Student: The target is Sfp, a 4'-phosphopantetheinyl transferase from Solibacillus, possibly just one domain of it.

Target sequence: MTTIAYCKINEMPTDWQRYLPFLENDVVERVGRMRKTEDQLRTVCAHLLTKMMLVTTYEKELSEVRFTKDSNGKYQLGQDLHFNLSHSGNYVACAISDFPVGIDVEQQVTRDFSLFQTLWSEEENHLYKLLEQEAFYALWTAKESYGKYKGFGLHDSLMEATIRQDGTIHHPASRVTARTIPFFLAPGYSAAVCLEDSLETVTHAQWAQIETFFTKKIATYAKK

Starting nanobody: QVQLQESGGGLVQPGGSLRLSCSASGSLLPLYNVGWYRQALGKQRELVANIDVFGDTDYIDSVKGRFTISRDNAKNMVYLQMNSLKPEDTAVYFCNAEESGALGGVDARTYWGQGTQVTVSS

Predicted starting complex, target first:
Amino acid sequence: MTTIAYCKINEMPTDWQRYLPFLENDVVERVGRMRKTEDQLRTVCAHLLTKMMLVTTYEKELSEVRFTKDSNGKYQLGQDLHFNLSHSGNYVACAISDFPVGIDVEQQVTRDFSLFQTLWSEEENHLYKLLEQEAFYALWTAKESYGKYKGFGLHDSLMEATIRQDGTIHHPASRVTARTIPFFLAPGYSAAVCLEDSLETVTHAQWAQIETFFTKKIATYAKK
Amino acid sequence: QVQLQESGGGLVQPGGSLRLSCSASGSLLPLYNVGWYRQALGKQRELVANIDVFGDTDYIDSVKGRFTISRDNAKNMVYLQMNSLKPEDTAVYFCNAEESGALGGVDARTYWGQGTQVTVSS
């Protein structure tokens, strides 16, 4: 089963750095190199949300939620649990699954979408009204979620794939059994998940819940 | 994978102009956020300008109004138009591409070009 959670970041406190000890060293280093505070907030919140969801969903200790990377650099928890993160605008999201998973969220912005027509397959250009904002971002998030599911990032073969309106994926060179599922995040956003199984839940987590969870872990760790 | 190649550097007089180009192998550059960085002799590499996949731009203060970053997705190219050049702009300029839609916090791969020298003679 695949579970999704998302969170709005604009309630994060100014002392958010107090949560950095819960993150892996490479994540902390990346956050330190980011140019914009908003990018730092999105990254930290996304990782904290994911760790909280793994602990609560699978009844793990926080010390057991130490991410590793597969051969492509994608984060995972051992070989049996998969997750993926995304953030855009004021929101972060994570997907957790027993199978490979990709998630993408995007804040929609009005622009000249004709500049992107060469990115899509011939069939996709036929199937979708890609000059329209809603359709453009629906396909964009579906494609990004598929690329993140694959773990290779953006690749020429990804652009050869066709994502149909029912979420099925056709690639001329391979059989793809995963599918994409759009989900509601917030007005003005598009969001999609690429998964092999079924989508069980989509939950809006409040920053206060994340804060309470990690504050309790600080107190517990200090008493050890 | 993306391989990047810069061009357009050279020697120019103060007040002059140059246009740098960044081309990529394959057809996927439109799916990357692209930045121009510069590194003067003995200094750390610094961001100069950035353009995201959707065309939104950002600049450091010292180049605002003089430099313009743009992209041409049909040609798989990103440009940096540099006007009113000053001796302080002398540096090796690097194109950097970063995958959009960060993949799990560390999945956003980045790629660097070899650099092109810009020299503003004093």

Where does the nanobody sit?

Tutor: Numbering each chain sequentially, CDR1 lies by target Leu119 and His155, CDR2 by Arg111 and Trp140, and CDR3 by Lys74, Tyr75 and Lys148. All structures and outcomes here are computed predictions, with nothing measured experimentally.

Student: The first round is p.Ser27Gly + p.Asp58Trp. What happens?

Tutor: Ser27 in CDR1 grazes target Asp156, and Asp58 in CDR2 grazes Lys36. The pair scores about level with the start. Trp58 rests on target Arg35, but binder Leu28 leaves His155, perhaps an even trade.

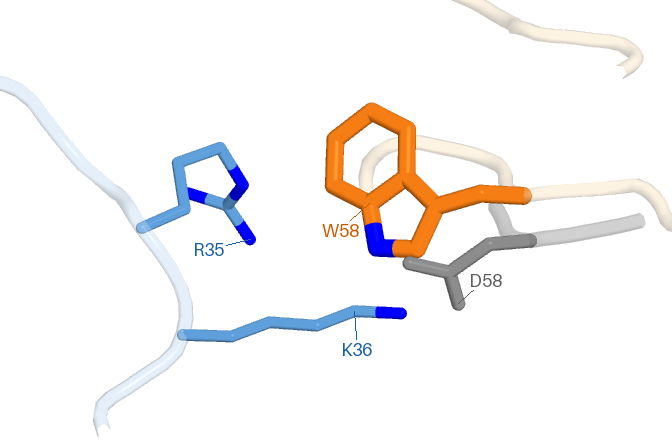
The p.Asp58Trp change near target Arg35 and Lys36, with the old side chain gray, the new one orange and target residues blue. Here and below, any dashes link polar atoms that lie close in one sampled model; the text follows the consensus of the predictions, so the two can differ.

Student: And p.Ser27Thr + p.Glu99Asn?

Tutor: Glu99 in CDR3 only brushes target Phe152 and Gly153. Predicted binding hardly moves. Asn99 hydrogen-bonds to target His155, while lost packing at binder Leu28 and Val106 may offset that.

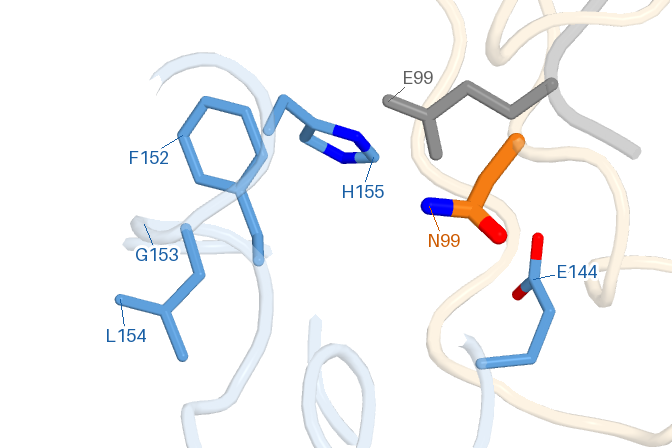
The p.Glu99Asn change beside target Phe152, Gly153 and His155.

Student: What about p.Val106Thr + p.Asp107Glu?

Tutor: These CDR3 residues rest on target Tyr75 and Lys74, respectively. The result is a near tie. Thr106 hydrogen-bonds to target Lys69 and Glu107 pairs with Arg33, apparently exchanging contacts for others of similar worth.

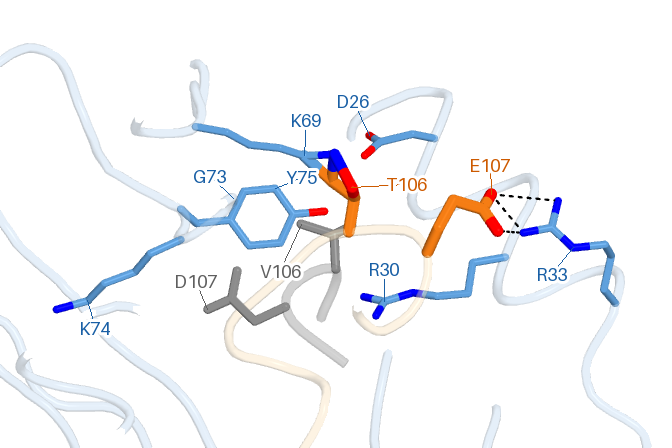
The p.Val106Thr + p.Asp107Glu changes with target Arg33, Lys69, Lys74 and Tyr75.

Student: Next is p.Gly26His + p.Arg109Tyr.

Tutor: Gly26 in CDR1 skims target Asp156. Arg109 in CDR3 hydrogen-bonds to the backbone of target Asn72 and Gly151 and leans on Phe152. The design scores about the same. Both replacements make only glancing contact, so the arginine's bonds seem dispensable here.

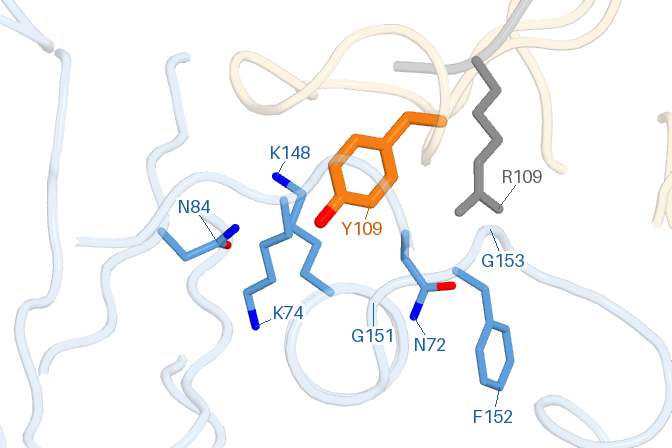
The p.Arg109Tyr change near target Asn72, Gly151 and Phe152.

Student: How does p.Leu28Val + p.Phe54Tyr fare?

Tutor: Leu28 in CDR1 touches target His155 and Asp156. Phe54 in CDR2 nestles among target Phe116, Phe136, Tyr137 and Trp140, and its backbone bonds to Arg111. Predicted binding is essentially unchanged. Val28 retains His155, while Tyr54 keeps most of the packing and hydrogen-bonds to target Glu106 and Trp140. This pocket seems to accept either ring.

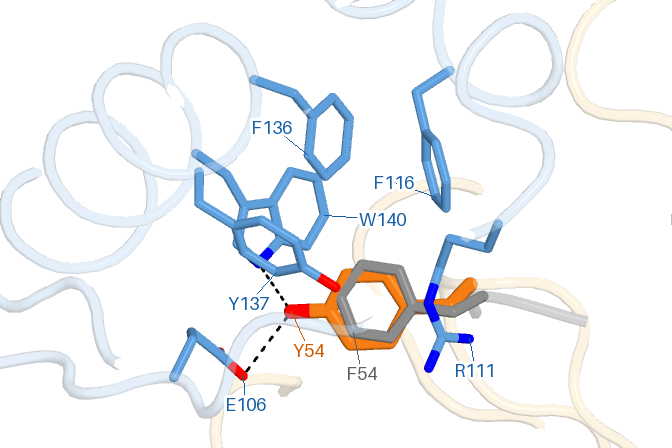
The p.Phe54Tyr change among target Glu106, Phe116, Phe136, Tyr137 and Trp140.

Student: And p.Ala108Asp alone?

Tutor: Ala108 in CDR3 has no lasting contact. The change makes little difference, so the start remains the current lead. Asp108 merely brushes target Gly73 and Tyr75, and packing gained elsewhere may balance the lost bond between binder Ser100 and target Glu144.

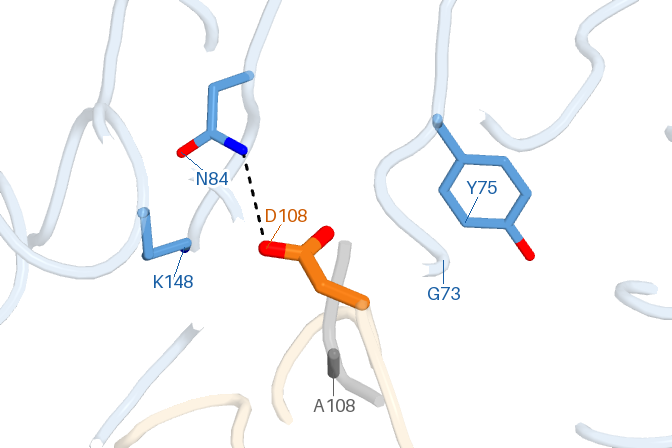
The p.Ala108Asp change near target Gly73 and Tyr75, with the old binder laid onto the new pose.

Student: What comes of p.Ser100Tyr + p.Val106Phe?

Tutor: In CDR3, Ser100 hydrogen-bonds to target Glu144 and Val106 sits on Tyr75. The pair is predicted to strengthen binding and becomes the current lead. The pose shifts: Tyr100 bonds to target Glu106 and packs against Trp140 and Glu144, while Phe106 covers target Gly73, Lys74, Lys148 and Gly151. Larger rings probably fill space better, though their contributions cannot be separated.

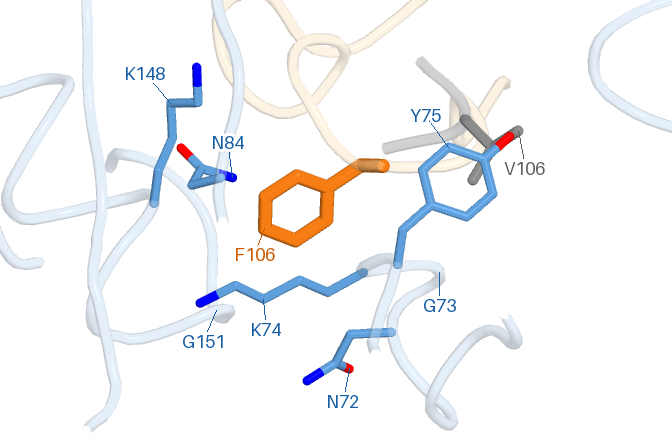
The p.Val106Phe change by target Gly73, Lys74, Lys148 and Gly151.

Student: Then p.Asp58Tyr + p.Phe106Lys?

Tutor: Asp58 now forms a salt bridge with target Arg35, and Phe106 holds the patch just described. This scores below the current lead. Tyr58 packs on Arg35 without the charge pairing, and Lys106 keeps only Gly73. A positive side chain may also be unwelcome between target lysines.

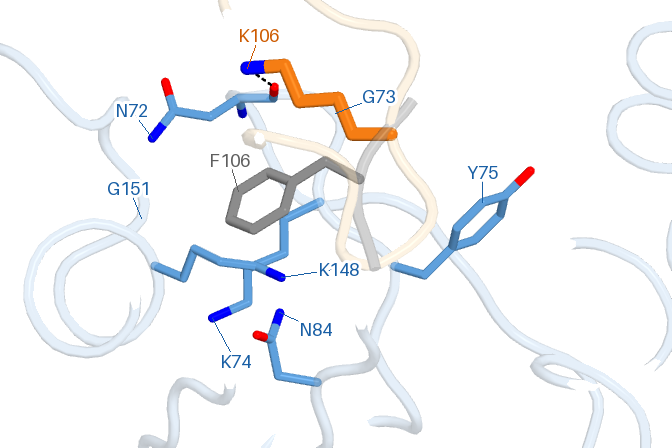
The p.Phe106Lys change near target Gly73, Lys74 and Lys148.

Student: What about p.Leu28Pro + p.Tyr100Phe?

Tutor: Leu28 rests on target His155, and Tyr100 bonds to target Glu106. Together the changes are predicted to weaken binding. Pro28 loses steady contact, and Phe100, lacking a hydroxyl, keeps only Trp140. Either loss could be responsible.

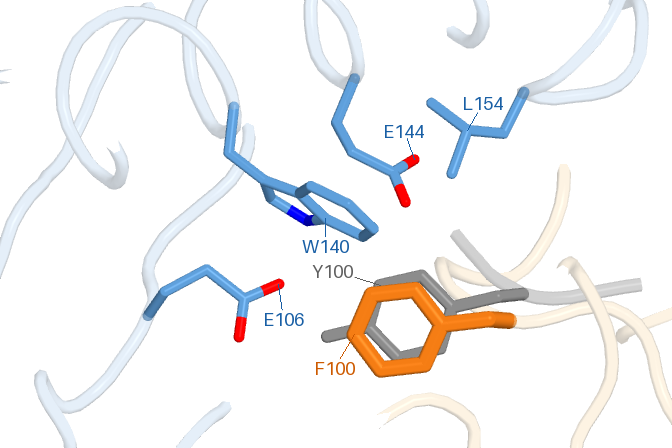
The p.Tyr100Phe change with target Glu106, Trp140 and Glu144.

Student: And p.Gly104Gln?

Tutor: Gly104 in CDR3 offers just a backbone bond to target Asn84. Glutamine scores above the current lead and takes its place. It lies along the target strand from Leu85 to His87, hydrogen-bonding to Ser86 and the His87 backbone, while its own backbone bonds to Lys148. Binder Leu103 also gains target Thr43 and His47, and binder Glu98 pairs with Arg30. The amide probably anchors the loop, and this single change earns the credit.

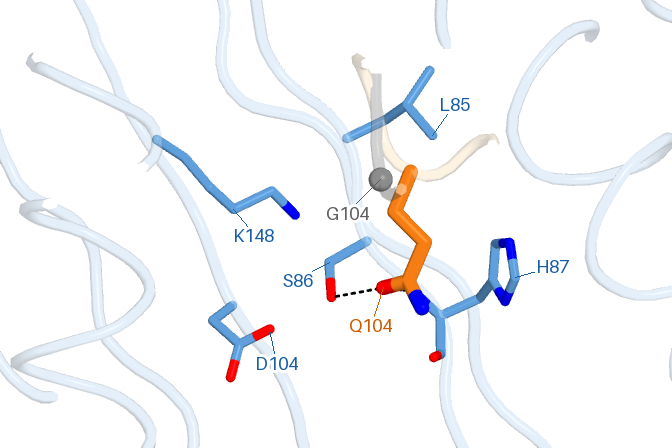
The p.Gly104Gln change beside target Leu85, Ser86, His87 and Lys148.

Student: Next comes p.Phe106Thr + p.Arg109Lys.

Tutor: Phe106 packs against target Lys74, Lys148 and Gly151, and Arg109 bonds to the Asn72 backbone. Predicted binding weakens. Both replacements barely reach the target, and the recent gains at binder Glu98 and Leu103 vanish, suggesting a looser loop.

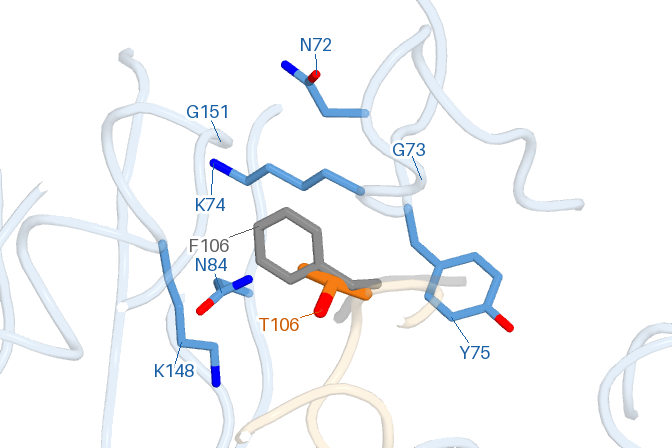
The p.Phe106Thr change near target Lys74, Tyr75, Lys148 and Gly151.

Student: How about p.Phe106Gln + p.Ala108Glu?

Tutor: Phe106 has those same partners, while Ala108 grazes target Arg30. The design scores below the current lead. Gln106 bonds to target Asn84, and Glu108 pairs with Arg30 and Lys69 but approaches the like-charged Asp26. Those same Glu98 and Leu103 contacts disappear again, so polar gains seemingly cannot replace the ring's packing.

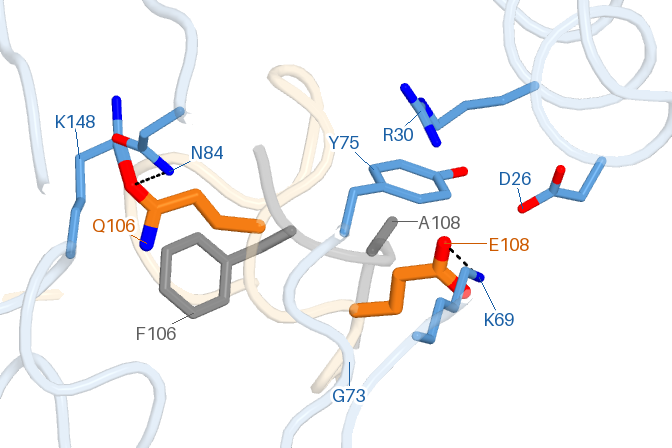
The p.Phe106Gln + p.Ala108Glu changes with target Asp26, Arg30, Lys69 and Asn84.

Student: And p.Gln104Gly + p.Phe106Pro?

Tutor: Gln104 grips target Ser86 and His87, and Phe106 lies against Lys74 and Lys148. This scores far below the current lead. The pose shifts and both new residues only skim the surface, probably because the loop loses two supports at once.

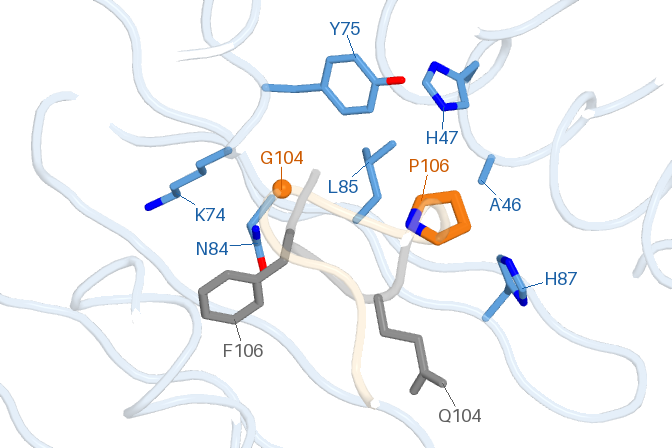
The p.Gln104Gly + p.Phe106Pro changes near target His47, Asn84 and Leu85, with the old binder laid onto the new pose.

Student: What does p.Pro30Ile + p.Tyr100Asn do?

Tutor: Pro30 in CDR1 touches target Leu119, while Tyr100 bonds to target Glu106 and packs on Trp140 and Glu144. The pair is predicted to strengthen binding, giving a new current lead. Ile30 reaches target Phe116 as well as Leu119, and Asn100 hydrogen-bonds to Glu144. Extra hydrophobic contact may help, and position 100 seems to need a hydrogen-bond donor more than a ring. Neither change is tested alone.

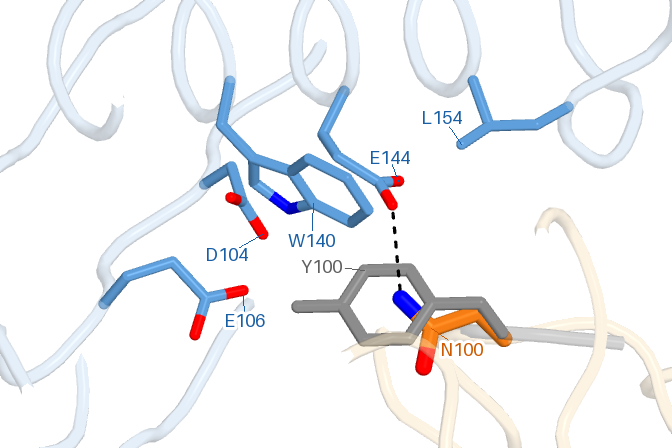
The p.Tyr100Asn change by target Glu106, Trp140 and Glu144.

Student: Then p.Ser27Ile + p.Phe54Ile?

Tutor: Ser27 brushes target His155, and Phe54 fills the pocket by Phe136, Tyr137 and Trp140. Predicted binding weakens sharply. Ile27 remains peripheral, while Ile54 keeps only its backbone bond to target Arg111. Losing the ring is the likelier cause, since the earlier tyrosine design holds level.

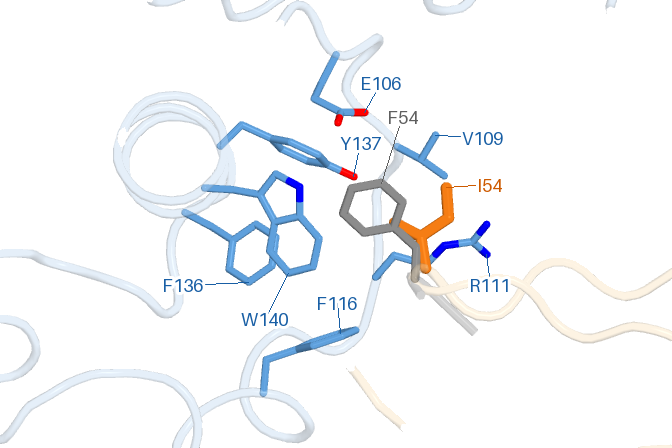
The p.Phe54Ile change among target Arg111, Phe136, Tyr137 and Trp140.

Student: And p.Val53Tyr?

Tutor: Val53 in CDR2 leans on target Trp140. Tyrosine scores below it. The ring still touches Trp140 and contacts even appear elsewhere, so the contacts leave this drop unexplained.

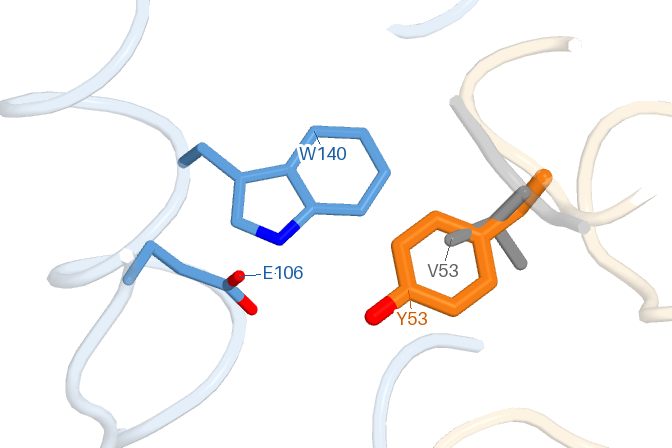
The p.Val53Tyr change beside target Glu106 and Trp140.

Student: What about p.Ala102Gly + p.Gln104Gly?

Tutor: Ala102 in CDR3 grazes target Arg30, and Gln104 bonds to Asn84, Ser86, His87 and Lys148. The pair is predicted to weaken binding. Gly102 has no steady contact, Gly104 only faint ones, and binder Leu103 leaves target Arg30 and Thr43. This fits glutamine's inferred role as an anchor.

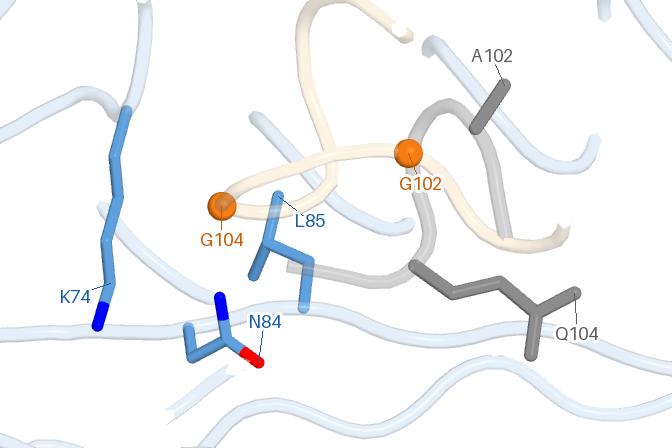
The p.Ala102Gly + p.Gln104Gly changes near target Asn84 and Leu85, with the old binder laid onto the new pose.

Student: Which design is best overall?

Tutor: The one carrying p.Pro30Ile + p.Ser100Asn + p.Gly104Gln + p.Val106Phe. It scores far above the start, with a confidently predicted interface.

Final nanobody: QVQLQESGGGLVQPGGSLRLSCSASGSLLILYNVGWYRQALGKQRELVANIDVFGDTDYIDSVKGRFTISRDNAKNMVYLQMNSLKPEDTAVYFCNAEENGALQGFDARTYWGQGTQVTVSS

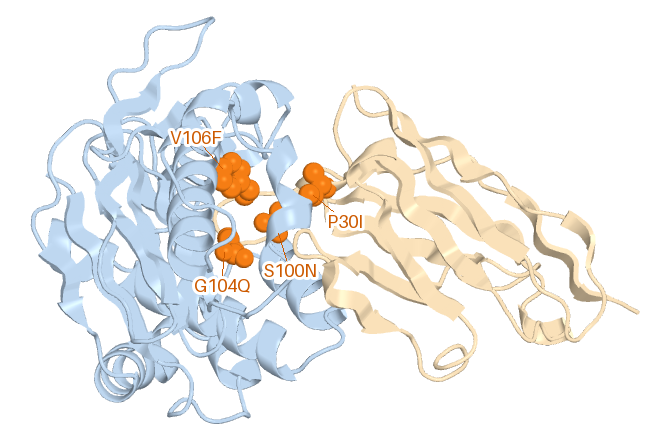
The final complex, with the target pale blue, the binder pale orange and side chains that differ from the start as orange spheres.

Student: So what does this target want from a binder?

Tutor: The predictions favor an aromatic ring at binder position 54 for the pocket around target Trp140, a compact valine at 53, and hydrophobic residues at 30 and 31 against target Leu119. In CDR3 they favor a hydrogen-bond donor at 100, glutamine at 104 for target Ser86 and His87, and phenylalanine at 106 against target Lys74 and Lys148, with Leu103 packing nearby. Acidic binder residues 56, 58, 98 and 107 pair with target Arg111, Arg35, Arg30 and Lys69, respectively.

They argue against removing the ring at 54, tyrosine at 53, glycine at 104, and small, polar or positive replacements at 106, though most of that evidence comes from paired changes. Extra polar contacts are not enough when they come at the cost of packing.